The nanobody in this study covers a mixed patch on a DUF1486 family protein from Haloquadratum walsbyi. Strands, loops and part of a helix form this surface, where charged and polar side chains sit beside hydrophobic ones.

Target sequence: MTLSSRQIEATRAYYQSIDQDNYTKLTSLLTPEFTHQRSDQTLAGREQFVQFMRDERPVTDTTHVVESIYTDNNEVAVRGRLVQDGELLFEFVDIFSFDEDSMSGLQTYTQ

Starting nanobody: QVQLQESGGGLVQAGGSLRLSCAASGRTSSLGIMGWFRQAPGKEREFVAAIVLKIGTTNYADSVKGRFTISRDNAKNTVYLQMNSLKPEDTAVYYCAAKDNFFSYTNMDYWGQGTQVTVSS

Predicted complex (target, then binder):
């Protein structure tokens, strides 16, 4: 299995772990220094990010619908939608940065 | 581009109730979260309650759970805070706040001027 293929699998597992409330799995996908960047906040560190996703999100009980995946040079870009009970909440582009098999960063853009 | 106007503050005895209102005007179609923060003298501003406008999901600070209820009227771009069983420690300036997205309750984009709530013993 190629490195790119493993990175795509890790990307799908990222969304699945969030959608299934599996934060042990989520933690296993990330480097210790993982940073999530959005226009309105930055969460620096794996533990801070996982705590936020587990305990602090305003909206949970959602599904990430992955529409397209693009890869290049240890980055994976995902175009998708966040959905709750059949209702579109927002559209997104996520750009994951990898250190081999582990995610080192995520930049999120929403519409 | 969004203005927030609070109303409903005042003086009330412990055990009493107040209802705060916050009306949003301007470019409100992008608002994701509206809510309430409060600041007592000598303390930092703290989160009280918020509602995700699109889906109605609410969140409360532990200190107010069971006593305060946030609700919305999306047609009027207004949220309400029903405050019951008030205690002297609820005394604070209450600020309405709003945010263009719903990804966290932090870093609110818009703030009202605040309304004083005073709970006497």
């Amino acid at each position: 299995m190629t490195l790119s293929s493993r990175q795509i699998e890790a990307t799908r597992a990222y969304y699945q772990s969030i959608d299934q409330d599996n934060y042990t799995k989520l933690t296993s996908l990330l480097t210790p220094e993982f940073t999530h960047q959005r226009s309105d906040q930055t969460l620096a560190g794996r533990e801070q990010f996982v705590q936020f996703m587990r305990d602090e999100r305003p909206v949970t009980d959602t599904t990430h619908v992955v529409e397209s995946i693009y890869t290049d040079n240890n980055e994976v870009a995902v175009r998708g939608r966040l959905v709750q009970d059949g209702e579109l909440l927002f559209e997104f582009v996520d750009i994951f940065s990898f250190d081999e098999d582990s995610m080192s960063g995520l930049q999120t853009y929403t519409q | 581009q969004v203005q927030l106007q609070e109303s409903g503050g005042g003086l009330v005895q412990a055990g009493g109730s107040l209802r705060l209102s916050c009306a949003a005007s301007g470019r409100t179609s992008s608002l994701g979260i509206m809510g309430w923060f409060r600041q007592a003298p000598g303390k930092e501003r703290e989160f009280v309650a918020a509602i995700v406008l699109k889906i109605g999901t609410t969140n409360y600070a532990d200190s107010v759970k069971g006593r305060f209820t946030i609700s919305r009227d999306n047609a009027k771009n207004t949220v309400y805070l029903q405050m019951n069983s008030l205690k002297p420690e609820d005394t604070a300036v209450y600020y309405c706040a709003a945010k263009d997205n719903f990804f966290s309750y932090t870093n609110m984009d818009y703030w009202g001027q605040g309304t004083q709530v005073t709970v006497s013993s």

Numbering runs sequentially along each chain, without an antibody scheme. The nanobody's CDR3 loop meets the target's polar R38, D40 and Q41 and hydrophobic L89 and F90. CDR2 lies against target V59, E87 and L88, while CDR1 touches target P58.

Each mutant is built on and compared with the reference, the best design so far. All structures and outcomes come from computation, and none is an experimental measurement.

## Mutant 1: K54F

K54F, in CDR2, is predicted to be very harmful. The original lysine rests against target E87 and hydrogen bonds to the backbone of target L88. Phenylalanine has neither a side-chain donor nor a positive charge to suit the nearby glutamate. That may be the cause, but the mutant yields no reliable binding pose to inspect.

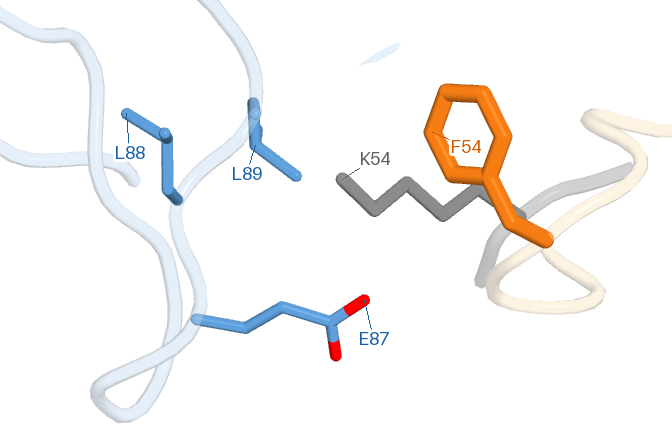
K54F laid onto the reference pose, with the old side chain gray, the new one orange and target E87, L88 and L89 blue. Each close-up shows one of several predicted models, with close polar atoms joined by dashes; the description keeps to bonds found in a majority of the models.

## Mutant 2: N107E

With N107E in CDR3, the modelled interface deteriorates sharply. The asparagine hydrogen bonds to the backbone of target D40, whereas the mutant cannot be placed with confidence. Glutamate is longer and would bring a negative charge toward an aspartate, so repulsion is a plausible contributor.

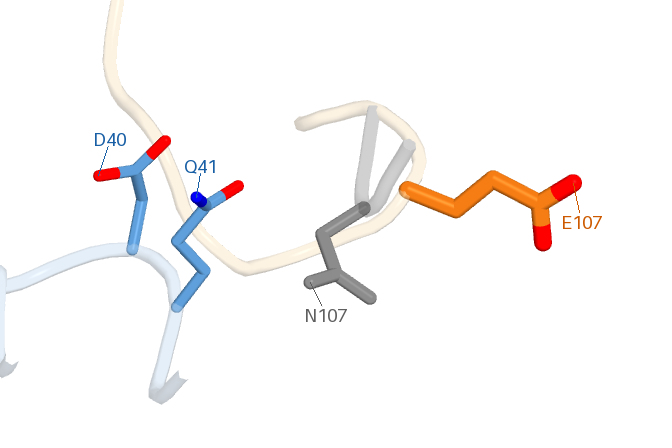
N107E overlaid on the reference pose beside target D40 and Q41.

## Mutant 3: N101K and F102L

Together, the CDR3 substitutions N101K and F102L are predicted to be very harmful. In the reference, binder N101 hydrogen bonds to target D40, and binder F102 nestles against target V59, L89 and F90. No dependable pose emerges, and with a polar and a hydrophobic contact altered at once, neither substitution can be singled out.

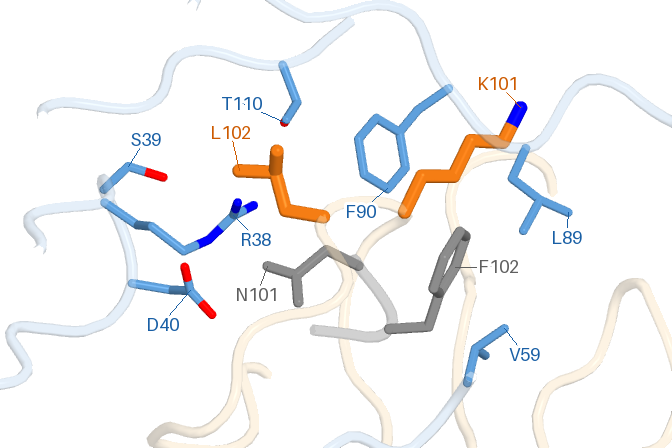
N101K and F102L on the reference pose, with target D40, V59, L89 and F90.

## Mutant 4: K54L

The modelled interface deteriorates greatly with K54L, leaving the nanobody's placement uncertain. Leucine is smaller than phenylalanine but equally unable to replace the lysine's hydrogen bond to the target L88 backbone. Two different hydrophobic shapes fare alike, which points toward the loss of lysine's charged tip.

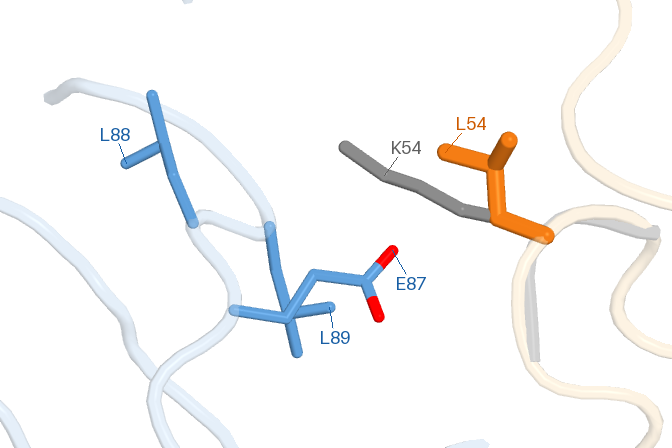
K54L set on the reference pose near target E87, L88 and L89.

## Mutant 5: F103L

F103L, in CDR3, is predicted to be harmful. The phenylalanine lies against target R38, F90 and T110. Leucine keeps R38 and F90 but loses T110, while its backbone gains a hydrogen bond to target R38 and binder S104 gains one to target D40. In this setting, the new bonds apparently do not make up for removing the ring.

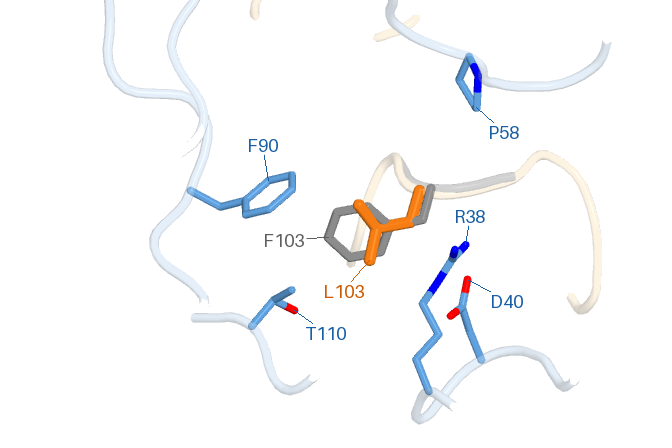
F103L among target R38, D40, F90 and T110.

## Mutant 6: F102I

The modelled interface improves with F102I, and this mutant becomes the reference. Isoleucine touches the same target residues as phenylalanine: V59, L89 and F90. The contacts alone therefore do not explain the gain, though a compact, branched side chain may fit this hydrophobic patch more comfortably.

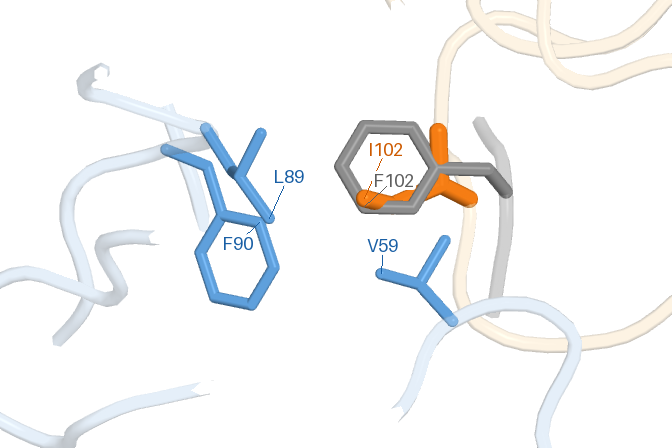
F102I against target V59, L89 and F90.

## Mutant 7: T57N

T57N, in CDR2, is predicted to be helpful and joins F102I in the reference. Threonine only grazes target P58, whereas asparagine, whose polar group reaches farther, hydrogen bonds to that residue's backbone.

CDR3 shifts too: binder F103 leaves target F90 and T110 and picks up target H36, Q41 and L43. The new bond is the simplest explanation, but this rearrangement may contribute.

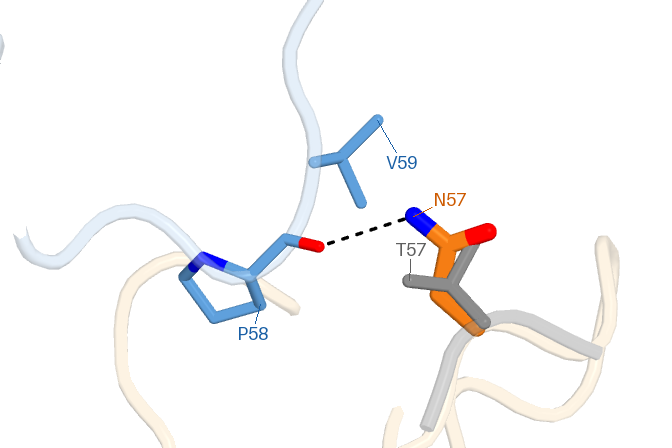
T57N beside target P58 and V59.

## Mutant 8: I102L

With I102L, the modelled interface deteriorates. Leucine still meets target V59, L89 and F90, and binder V52 even gains contact with target P58, so no missing partner accounts for the result. Isoleucine branches closer to the backbone than its isomer, a shape that may suit this patch better.

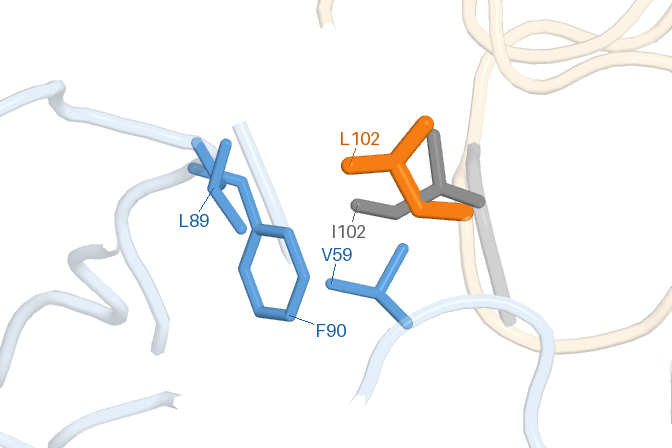
I102L with target V59, L89 and F90.

## Mutant 9: F103L and Y105W

Combining F103L and Y105W in CDR3 improves the modelled interface, and both are carried forward. Binder F103 lies against target H36, R38, Q41, L43 and F52. The leucine instead meets target R38, F90 and T110, and its backbone hydrogen bonds to R38. Tryptophan, like the tyrosine it replaces, rests on target P58, but offers the proline a broader aromatic face.

Nearby hydrogen bonds change partners: binder N101 moves from target D40 to S39, and binder S104 from target Q41 to D40. Binder N107 now leans on target D40.

F103L alone is unfavorable in the starting design, so tryptophan might seem responsible. However, Y105W is never tested alone, and the reference has since acquired F102I and T57N. The gain belongs to the pair.

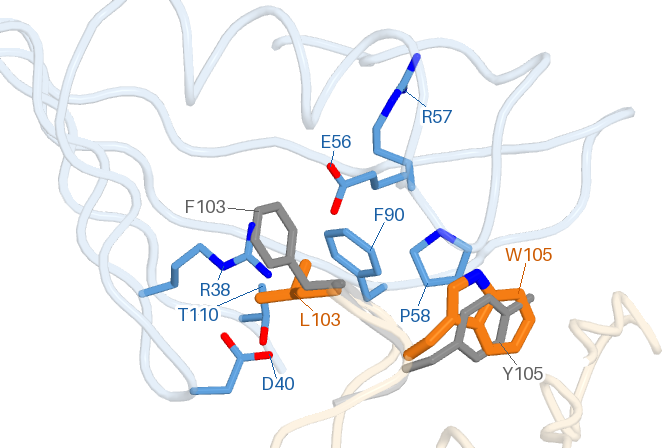
F103L and Y105W with target R38, D40, P58, F90 and T110.

## Mutant 10: I102T

I102T is predicted to be very harmful. In the new reference, the isoleucine sits against target L89 and F90, while threonine gives no trustworthy pose. It keeps the branch near the backbone but is smaller and carries a hydroxyl, suggesting that this patch needs hydrophobic bulk as well as shape.

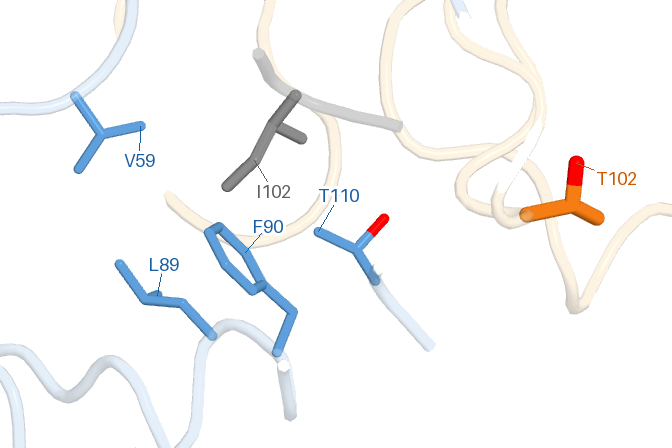
I102T placed on the reference pose near target V59, L89 and F90.

## Mutant 11: I102T and L103I

The modelled interface deteriorates severely when I102T is paired with L103I. The reference side chains together cover target R38, L89, F90 and T110, but the mutant's contacts cannot be assigned reliably. I102T alone is enough for a loss of this size, so the pair says little about L103I.

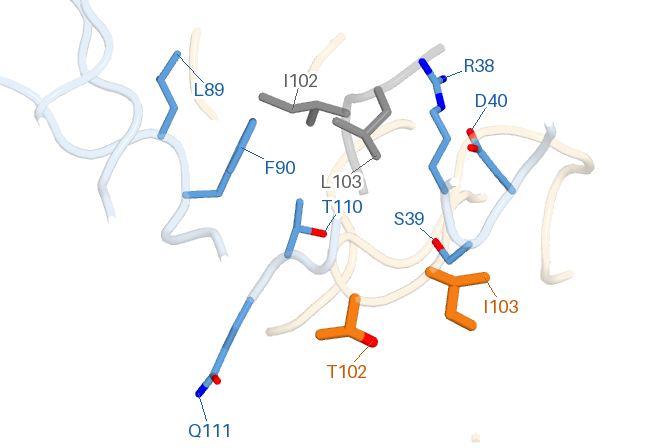
I102T and L103I on the reference pose, with target R38, L89, F90 and T110.

## Mutant 12: N101K

On its own, N101K is predicted to be harmful. The asparagine's hydrogen bond to target S39 gives way to lysine bonds with the backbone and side chain of target T110. Binder I102 trades target L89 for V59, and binder N107 swaps its packing against target D40 for a bond to that residue's backbone. The longer side chain finds new partners, but perhaps at the cost of the loop's overall fit.

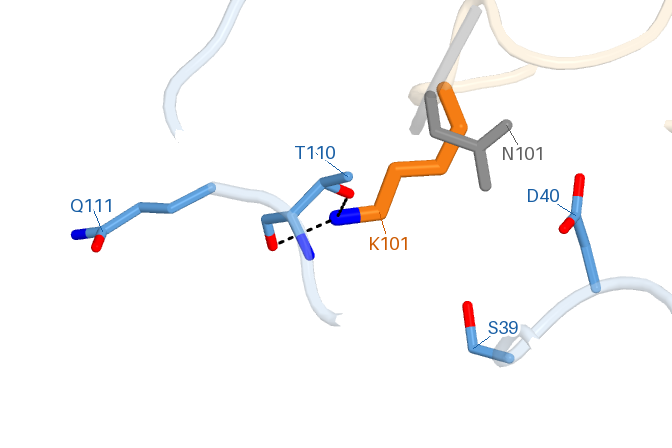
N101K near target S39, D40, T110 and Q111.

## Mutant 13: K54L and I102G

K54L with I102G makes the modelled interface deteriorate drastically, and no convincing pose remains. Leucine cannot form the lysine's bond to the target L88 backbone, and glycine has no side chain to lay against target L89 and F90. Both plausibly hurt, although only K54L has been tested separately.

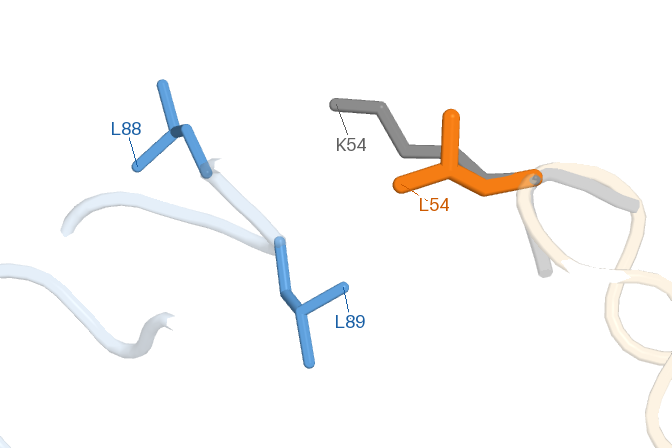
K54L overlaid on the reference pose beside target L88 and L89.

## Mutant 14: N107G

N107G is predicted to be strongly harmful. It removes the side chain that rests on target D40, and the complex can no longer be modelled confidently. Glycine may also loosen CDR3. Taken with N107E, this suggests that the position benefits from a neutral polar side chain of moderate size.

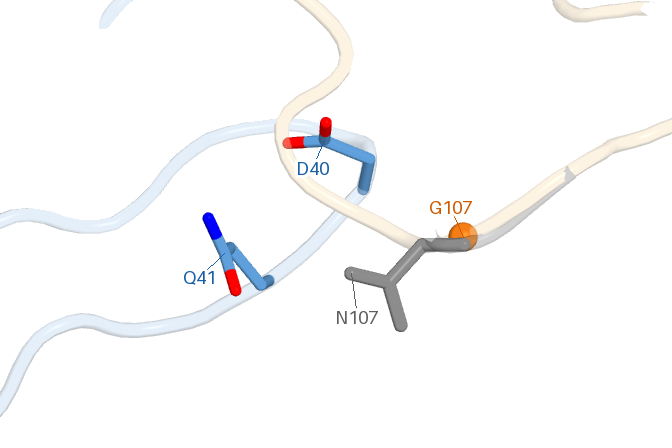
N107G on the reference pose, with target D40 and Q41.

## Mutant 15: K54W and S104H

With K54W and S104H, the modelled interface deteriorates steeply. In the reference, binder K54 bonds to the target L88 backbone, while binder S104 bonds to target D40 and touches target F52. The mutant's pose is unresolved. Losing the lysine could be sufficient, so whether histidine crowds the serine's site remains open.

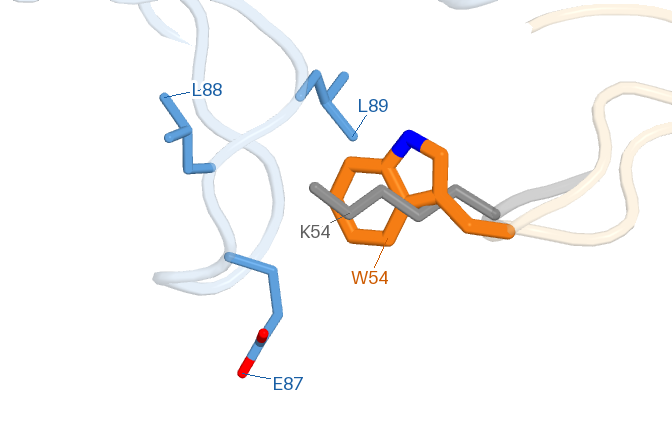
K54W laid onto the reference pose near target E87, L88 and L89.

## Mutant 16: L103E

L103E is predicted to be harmful. Glutamate stays against target R38 and F90 and forms a salt bridge with R38, but loses leucine's backbone bond to that arginine and its contact with target T110. Binder N101 also switches from target S39 back to D40.

The new carboxylate sits close to negatively charged target D40. Repulsion and lost contacts probably outweigh the salt bridge, a reminder to check a charged partner's neighbors.

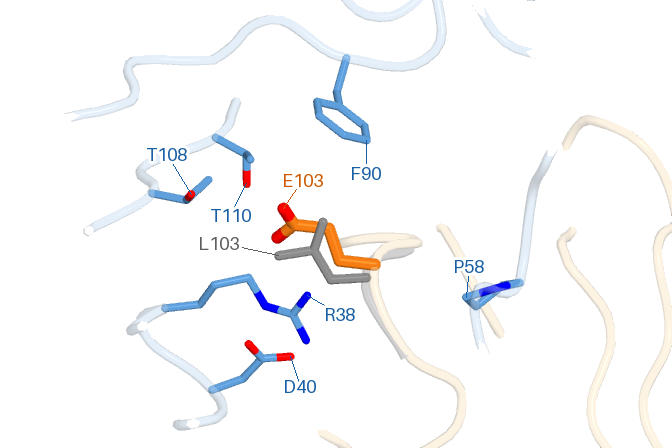
L103E among target R38, D40, F90 and T110.

## Mutant 17: I55Y

The modelled interface deteriorates sharply with I55Y in CDR2. Isoleucine sits against target V59, whereas tyrosine contacts target L89 instead. Binder K54 loses its hydrogen bond to the target L88 backbone, and binder N101 loses its bond to target S39. The bulky ring appears to disturb both loops.

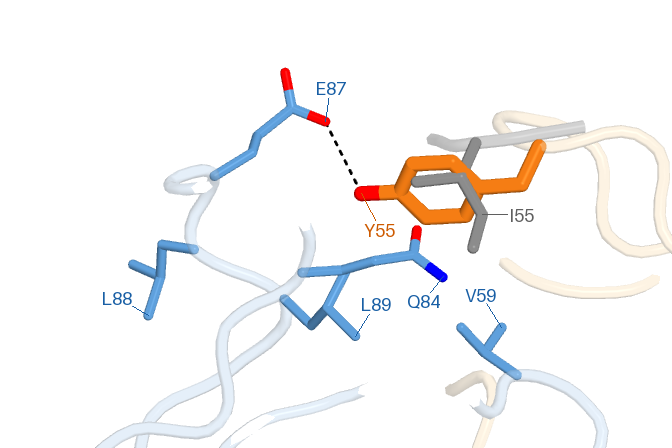
I55Y with target V59, Q84, E87, L88 and L89.

## Mutant 18: L103I

L103I alone is predicted to be harmful. Isoleucine still touches target R38, F90 and T110, but the backbone hydrogen bond to R38 disappears. So do the bonds from binder N101 to target S39 and from binder S104 to target D40. Branching near the backbone, favorable at binder position 102, may here push the loop out of its hydrogen-bonding geometry.

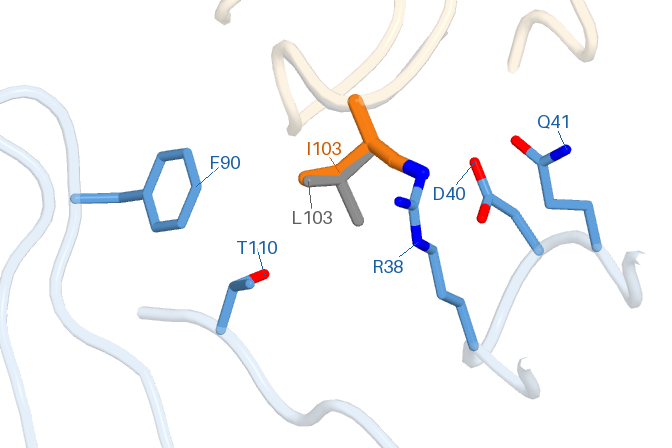
L103I beside target R38, D40, F90 and T110.

## The resulting design

The best design is mutant 9, carrying T57N, F102I, F103L and Y105W. Its interface is confidently modelled and greatly improved over the start.

Final sequence: QVQLQESGGGLVQAGGSLRLSCAASGRTSSLGIMGWFRQAPGKEREFVAAIVLKIGNTNYADSVKGRFTISRDNAKNTVYLQMNSLKPEDTAVYYCAAKDNILSWTNMDYWGQGTQVTVSS

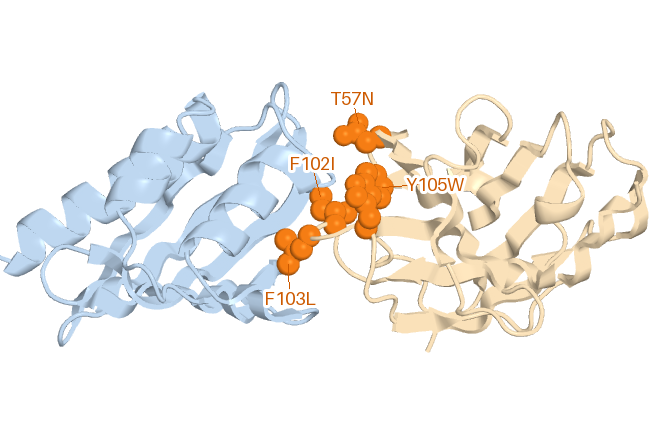
The whole final complex, with the target pale blue, the binder pale orange and the side chains that differ from the start as orange spheres.

## What this target wants

The predictions favor closely fitted hydrophobic side chains in CDR3: isoleucine at binder position 102 against target L89 and F90, and leucine at 103 against target R38, F90 and T110. That leucine is favored in the company of the other retained substitutions, including tryptophan at 105 over target P58. Exchanging leucine and isoleucine is unfavorable at both 102 and 103, as are threonine at 102 and glutamate at 103.

Around target S39 and D40, the favored design uses compact, neutral polar residues, binder N101, S104 and N107, alongside a salt bridge from binder K99, which is never varied. The models argue against negative charge near target D40, lysine at binder 101 and glycine at binder 107.

In CDR2, the predictions favor side chains that hydrogen bond to the target backbone, binder K54 to target L88 and binder N57 to target P58, with binder I55 resting on target V59. Hydrophobic replacements at 54 and a bulky tyrosine at 55 are the changes to avoid.